User: The target is the abortive phage infection protein from Clostridia, or possibly one domain of it.

Target sequence: MDNYEKIIDKNNGIIYAHKLEDYRMNRHNLNSLVEKKLLKRIAHGIYAKPDKNINEFWLMGEKYKNGIYSHNTASYFYGMTDRTPLQLDMTFPSNNRIKNDLLNVHYIKKEFHDVGLTELKLDDGFVIRIYNVERTICDIIRDRNKIDLQIFNTAINEYMKRKDKNLILLSEYATKFKIEKILAQYMEVLG

Starting minibinder sequence: DIERRLRRSVGDRNPRELRFLIKLLRIAGIFDDREYRRMIQRLDRDGLRRFFEAIAERLKRAQQ

This is the structural model for those sequences.
Amino acid sequence: MDNYEKIIDKNNGIIYAHKLEDYRMNRHNLNSLVEKKLLKRIAHGIYAKPDKNINEFWLMGEKYKNGIYSHNTASYFYGMTDRTPLQLDMTFPSNNRIKNDLLNVHYIKKEFHDVGLTELKLDDGFVIRIYNVERTICDIIRDRNKIDLQIFNTAINEYMKRKDKNLILLSEYATKFKIEKILAQYMEVLG
Amino acid sequence: DIERRLRRSVGDRNPRELRFLIKLLRIAGIFDDREYRRMIQRLDRDGLRRFFEAIAERLKRAQQ
């Protein structure tokens, strides 16, 4: 087993072109491995073993580095819905223009884009950028008219059951997004 | 911790915003209806101190 294979496996089967020095590789080594079909290019600057099972949630985040998983997709990752998303909900700064049929694209002013940003490590070792639970609830409330009613109700109900819910943080976000009244109304009825 | 975050929030929040937080805590069952009404009635400096003490105590118990 070559030294590069051990390094690749330690890095979840992925190589980043901007980290070649960390792998004791150069661009020539990388290009040679690609020509020999020992690596494949899966995105700009990202390479994987040909048989590596790539997490599509992770890969989409790597393709769209300004995208943060939100709304029903974030609810799915937090166990606040039993429905698998048909499109991946990602939120971008409003100066972006994203077209991808696999995405349900949301825009928000840049000043709010990173509010509640966190990371989630998935079962297969890949890490995604996602909004925390409290920001996810705020997005669902803000965009309630675009969300299936049963999915909306389930998200609110399941949030209120969480032992780890942070109502102080939720109230801070609700004030920031100016949704205090409507958030309280739905939580009172559905909670 | 939770109490420390509450104290920082008070510095930035007016009484209307604090009433909203108290309402959320009532909805979540942290306060009963009587406690909620008492806290809402008085959001002066002494009320805020009692509010912080009550919140911190209840949240500590809820994590048990």

Expert: All structures here are computed rather than measured, as is every verdict on whether a change helps, hurts or maintains binding.

User: I'm thinking about F to M at position 20 of the binder. Worth it?

Expert: Probably not; binding is predicted to fall. This puts a flexible side chain in place of an aromatic ring in helix 2. Neither version has a reliable placement on the target, so contacts cannot explain the drop.

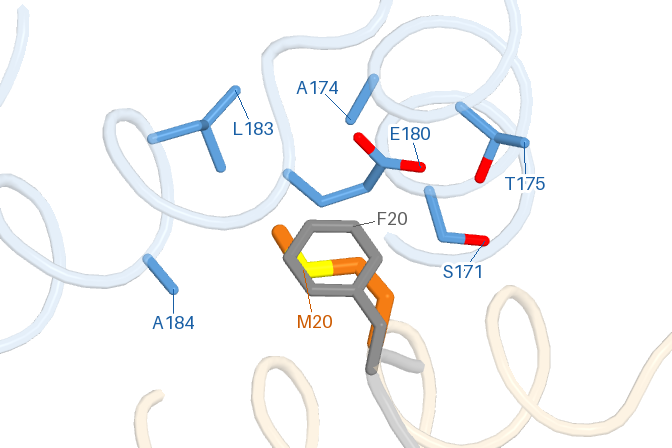
F to M at position 20, with the old side chain gray, the new one orange and target residues, including S171, A174 and E180, blue. These views use one predicted model apiece and draw its polar contacts as dashes; the text goes by what most predictions agree on, which may be fewer bonds.

User: Would I regret ordering R to K at position 13?

Expert: Not really; predicted binding is about the same. This loop position keeps its positive charge, and the docking remains uncertain. The starting design stays the baseline.

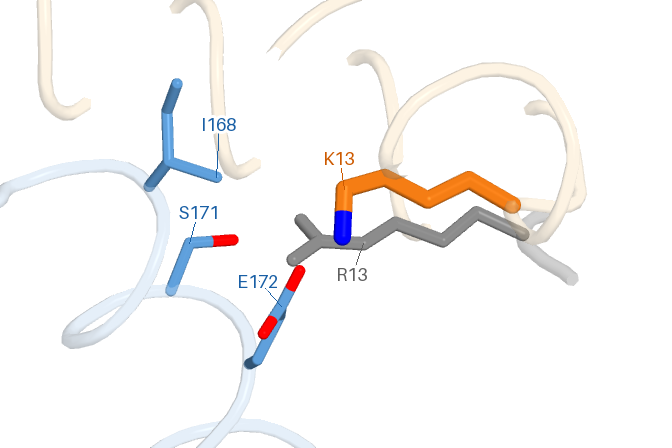
R to K at position 13, with target I168, S171 and E172.

User: Does R to H at position 16 disrupt association with the target?

Expert: No, association looks essentially unaffected in the prediction. Histidine is shorter and mostly uncharged, but with neither version settling on the target, this says little about that helix 2 position. The change is not kept.

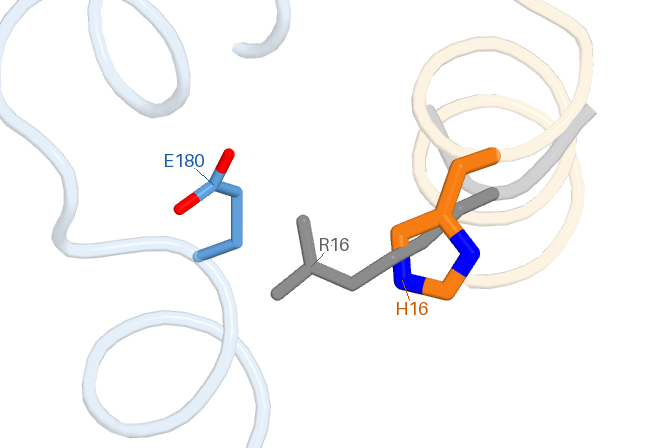
R to H at position 16, with target E180.

User: Do S to A at position 9 and I to L at position 27 together make the binder stick better?

Expert: No, predicted binding gets worse. Helix 1 loses a hydroxyl, and a hydrophobic side chain in helix 2 changes shape. The docking is still unresolved, and neither change can be blamed individually.

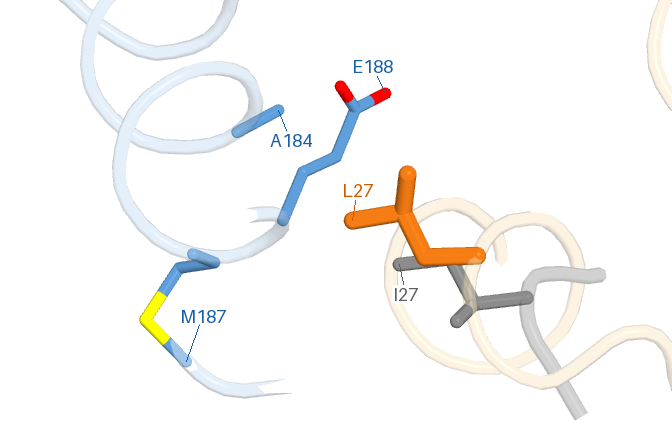
I to L at position 27, with the old binder overlaid on the new pose and target A184, M187 and E188.

User: Could L to R at position 21 weaken the interaction?

Expert: Yes, it is predicted to. A charge replaces a hydrophobic side chain in helix 2, which may cost packing, though there are no trustworthy contacts to confirm that.

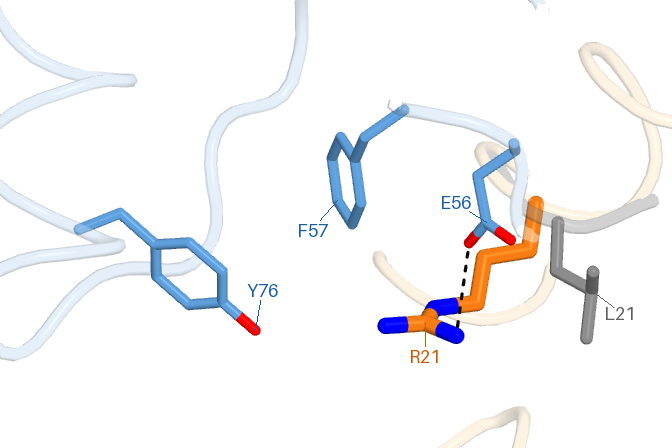
L to R at position 21, with the old binder overlaid on the new pose and target E56, F57 and Y76.

User: How would you describe the impact of I to F at position 27?

Expert: Negative, the prediction says. The ring is bulkier than isoleucine and may fit less well, but the binder's placement is too uncertain to tell.

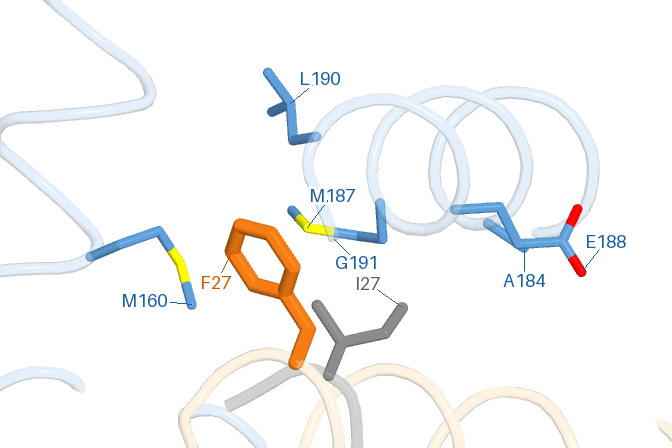
I to F at position 27, with target residues including A184, M187 and E188.

User: Is F to K at position 20 worth trying?

Expert: Probably not; weaker binding is expected. There is still no dependable docking, but both methionine and lysine fall short here, suggesting that the aromatic ring is useful.

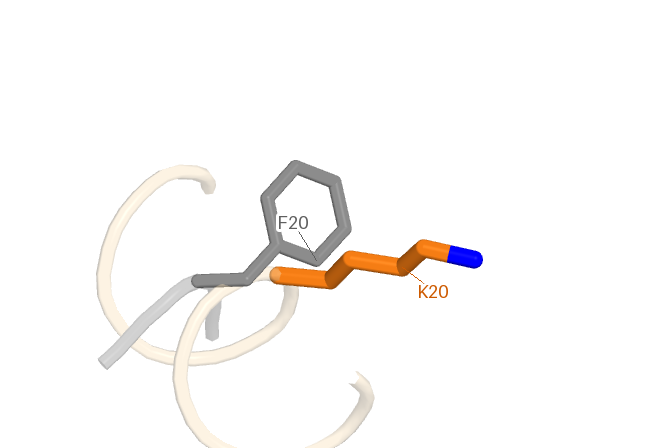
F to K at position 20, with the old binder overlaid on the new pose and no target residue close enough to draw.

User: Is E to K at position 17 something I'd regret?

Expert: No, predicted binding improves, and this variant becomes the baseline. The binder now has a credible placement, with K17 in helix 2 just brushing target S171 and T175. Such light contact explains little, though reversing the charge may suit a surface bearing the acidic E172 and E180.

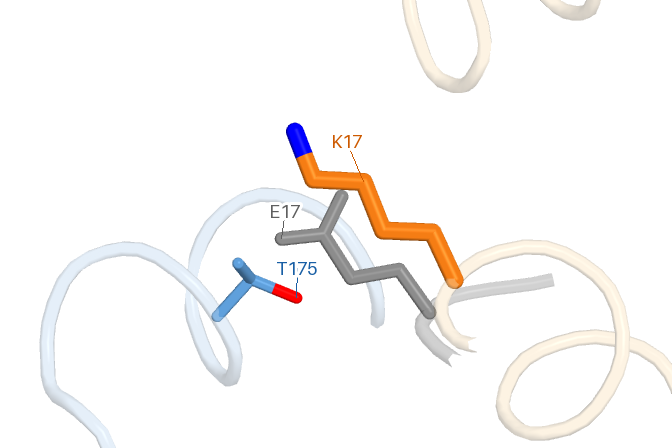
E to K at position 17, with target T175.

User: Does F to V at position 51 disrupt association?

Expert: No, association is predicted to improve greatly, so V51 joins K17 in the baseline. Neither side chain at this helix 4 position makes lasting contact with the target. The smaller one may let the binder's helices pack differently, but that is an inference.

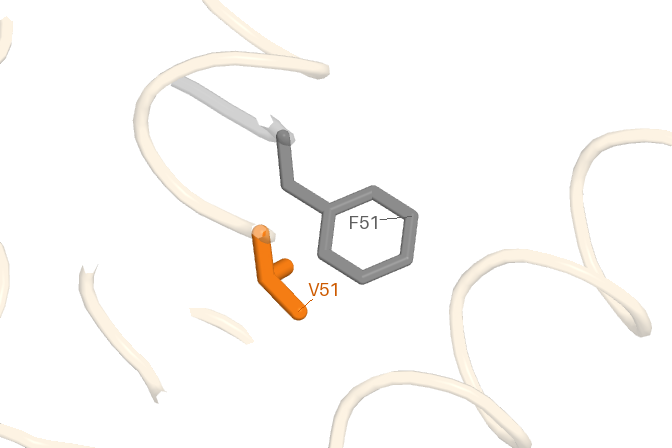
F to V at position 51, with no target residue close enough to draw.

User: Does K to E at position 23 make the binder stick better?

Expert: Yes, modelled binding improves, and E23 enters the baseline. In helix 2, K23 only grazes target A184, whereas E23 lies near target E188. Two negative charges should repel, so the contacts do not account for the gain.

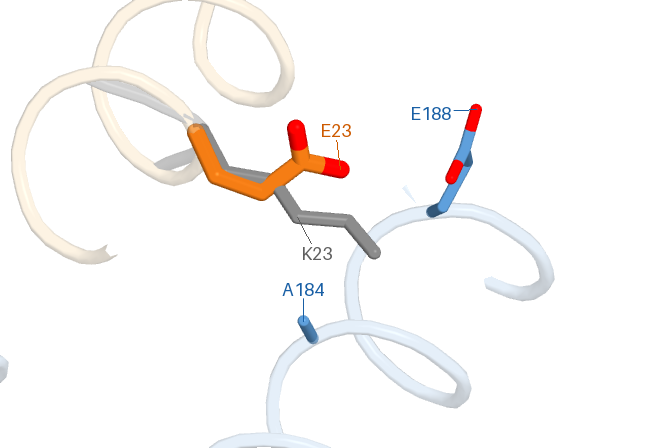
K to E at position 23, with target A184 and E188.

User: Could R to F at position 13 weaken the interaction?

Expert: Yes, weakening is predicted. Neither loop residue holds on to the target, but binder S9 loses its hydrogen bond and packing with target E172. Since lysine was tolerated earlier, a charged or polar residue here may help position the neighboring helix.

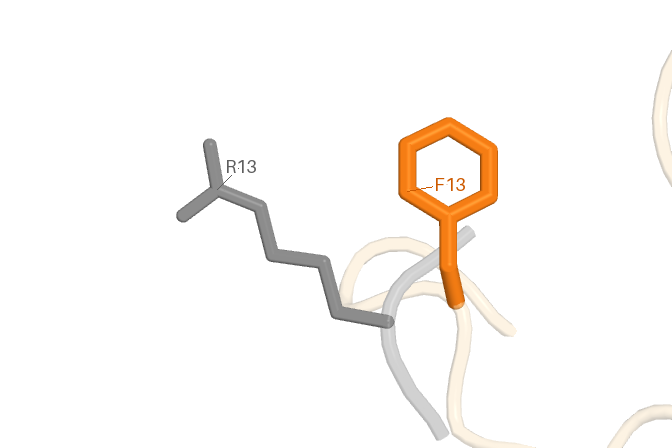
R to F at position 13, with no target residue close enough to draw.

User: What is the impact of I to L at position 30?

Expert: Most likely negative, by the prediction. Both side chains only skim target L167 from a loop, and binder L21 actually gains packing against L167. The contacts leave the loss unexplained, and I30 stays.

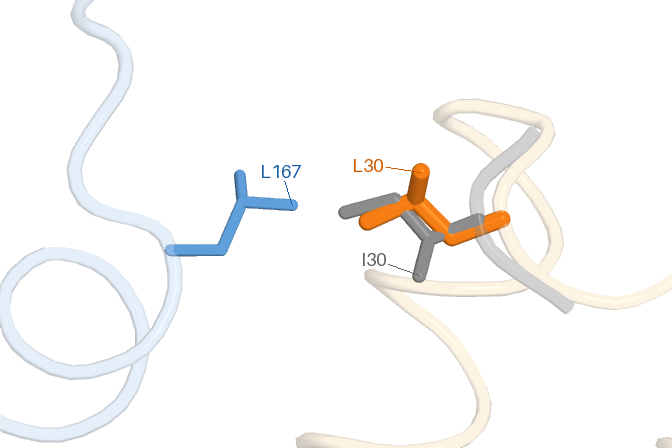
I to L at position 30, with target L167.

User: I'm considering V to L at position 10. Worth it?

Expert: Probably not; a large fall in binding is predicted. V10 in helix 1 lightly touches target I168 and S171, while L10 has no consistent target contact. Binder L21 gains packing on I168, so the larger leucine may be shifting the helices unfavorably.

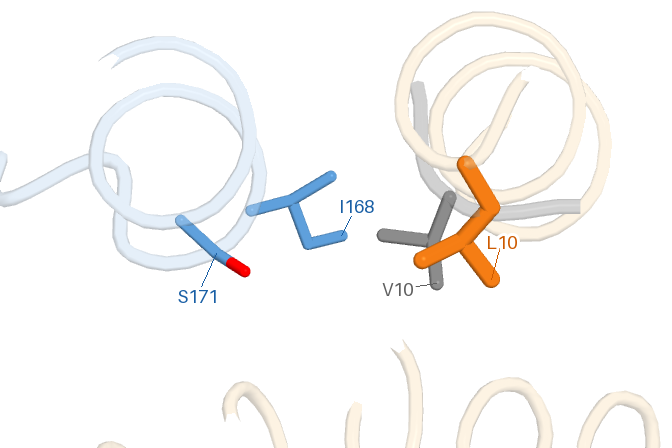
V to L at position 10, with target I168 and S171.

User: Would I regret L to V at position 59?

Expert: Probably; predicted binding gets much worse. L59 in helix 4 packs against target I168, and the shorter valine loses that contact. Binder S9 also stops packing on E172, and binder L24 on L170. New contacts from binder K17 to T175 and binder L21 to I168 and S171 evidently do not compensate. Leucine's reach seems to matter.

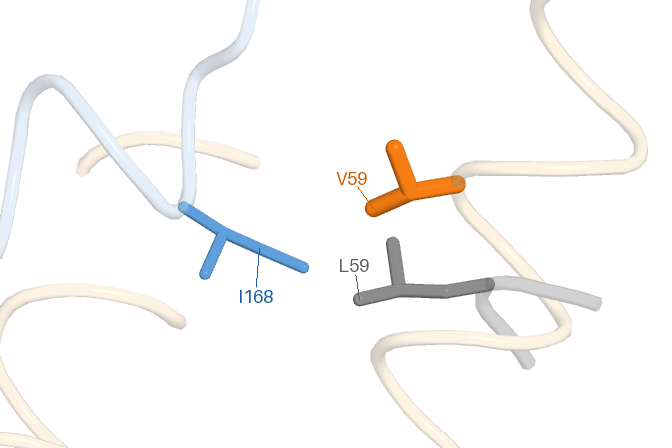
L to V at position 59, with target I168.

User: Do S to R at position 9 and L to M at position 25 disrupt association?

Expert: No, the pair is predicted to promote it, and both enter the baseline. In helix 1, S9 hydrogen-bonds to and packs against target E172. R9 forms a salt bridge with E172 and packs along I168, L169 and E172, its long stem and charged tip suiting that mixed surface.

In helix 2, M25 touches target L167 more lightly than L25 does, while binder L21 gains packing on L167, I168 and S171. Arginine is a plausible contributor, but neither change is tested alone.

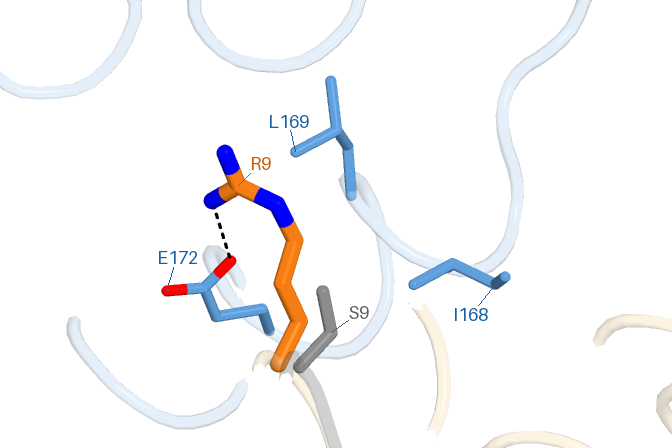
S to R at position 9, with target I168, L169 and E172.

User: Does M to A at position 39 make the binder stick better?

Expert: No, predicted binding is far worse, so M39 stays. Neither residue at this helix 3 position keeps contact with the target. Trimming methionine may remove packing that supports the binder's fold.

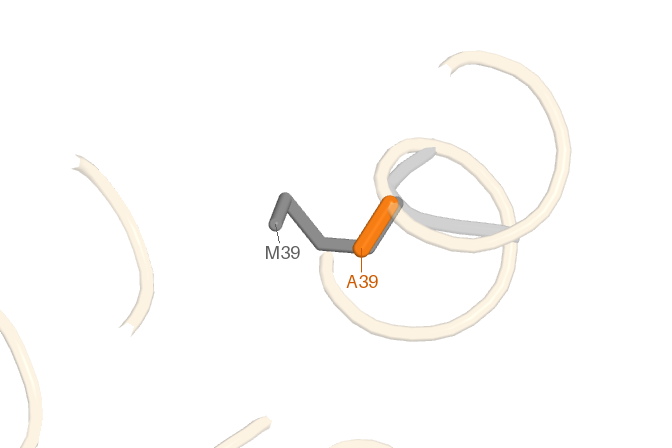
M to A at position 39, with no target residue close enough to draw.

User: Which design comes out best overall?

Expert: The one carrying R9, K17, E23, M25 and V51. Its predicted binding is far better than the starting design's, and its interface is modelled with confidence.

Final sequence: DIERRLRRRVGDRNPRKLRFLIELMRIAGIFDDREYRRMIQRLDRDGLRRVFEAIAERLKRAQQ

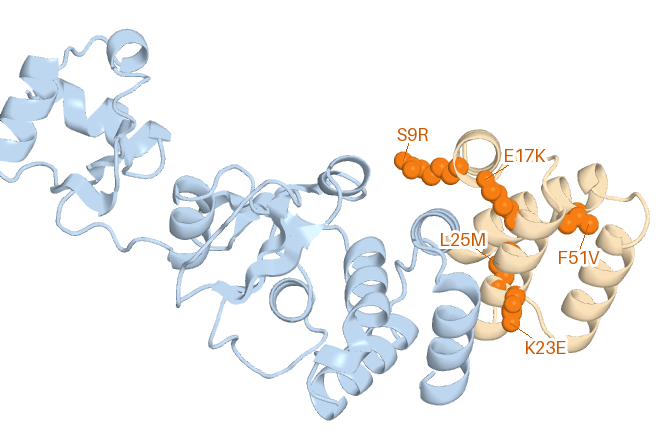
The final complex, with the target pale blue, the binder pale orange and side chains that differ from the start as orange spheres.

User: What does this target want from a binder?

Expert: The predictions favor hydrophobic packing on the target's helices from L167 to E188, flanked by positive charges. Binder L6, L21 and L59 gather around target I168, with L21 also covering L167 and S171. Binder F20 lies against S171, A174 and E180, L24 against L170, S171 and M187, and I27 against A184, M187 and E188.

Binder R9, R16 and R26 form salt bridges with target E172, E180 and E188, respectively, although histidine at 16 makes little difference before the docking is resolved. From that same uncertain stage, the predictions favor keeping the ring at 20, leucine at 21 and isoleucine at 27.

At or beyond the interface's edge, they favor K17, E23 and the small V51, often for reasons the contacts do not show. Above all, they argue against shortening L59, enlarging V10 or trimming M39, and also against phenylalanine at 13 and leucine at 30.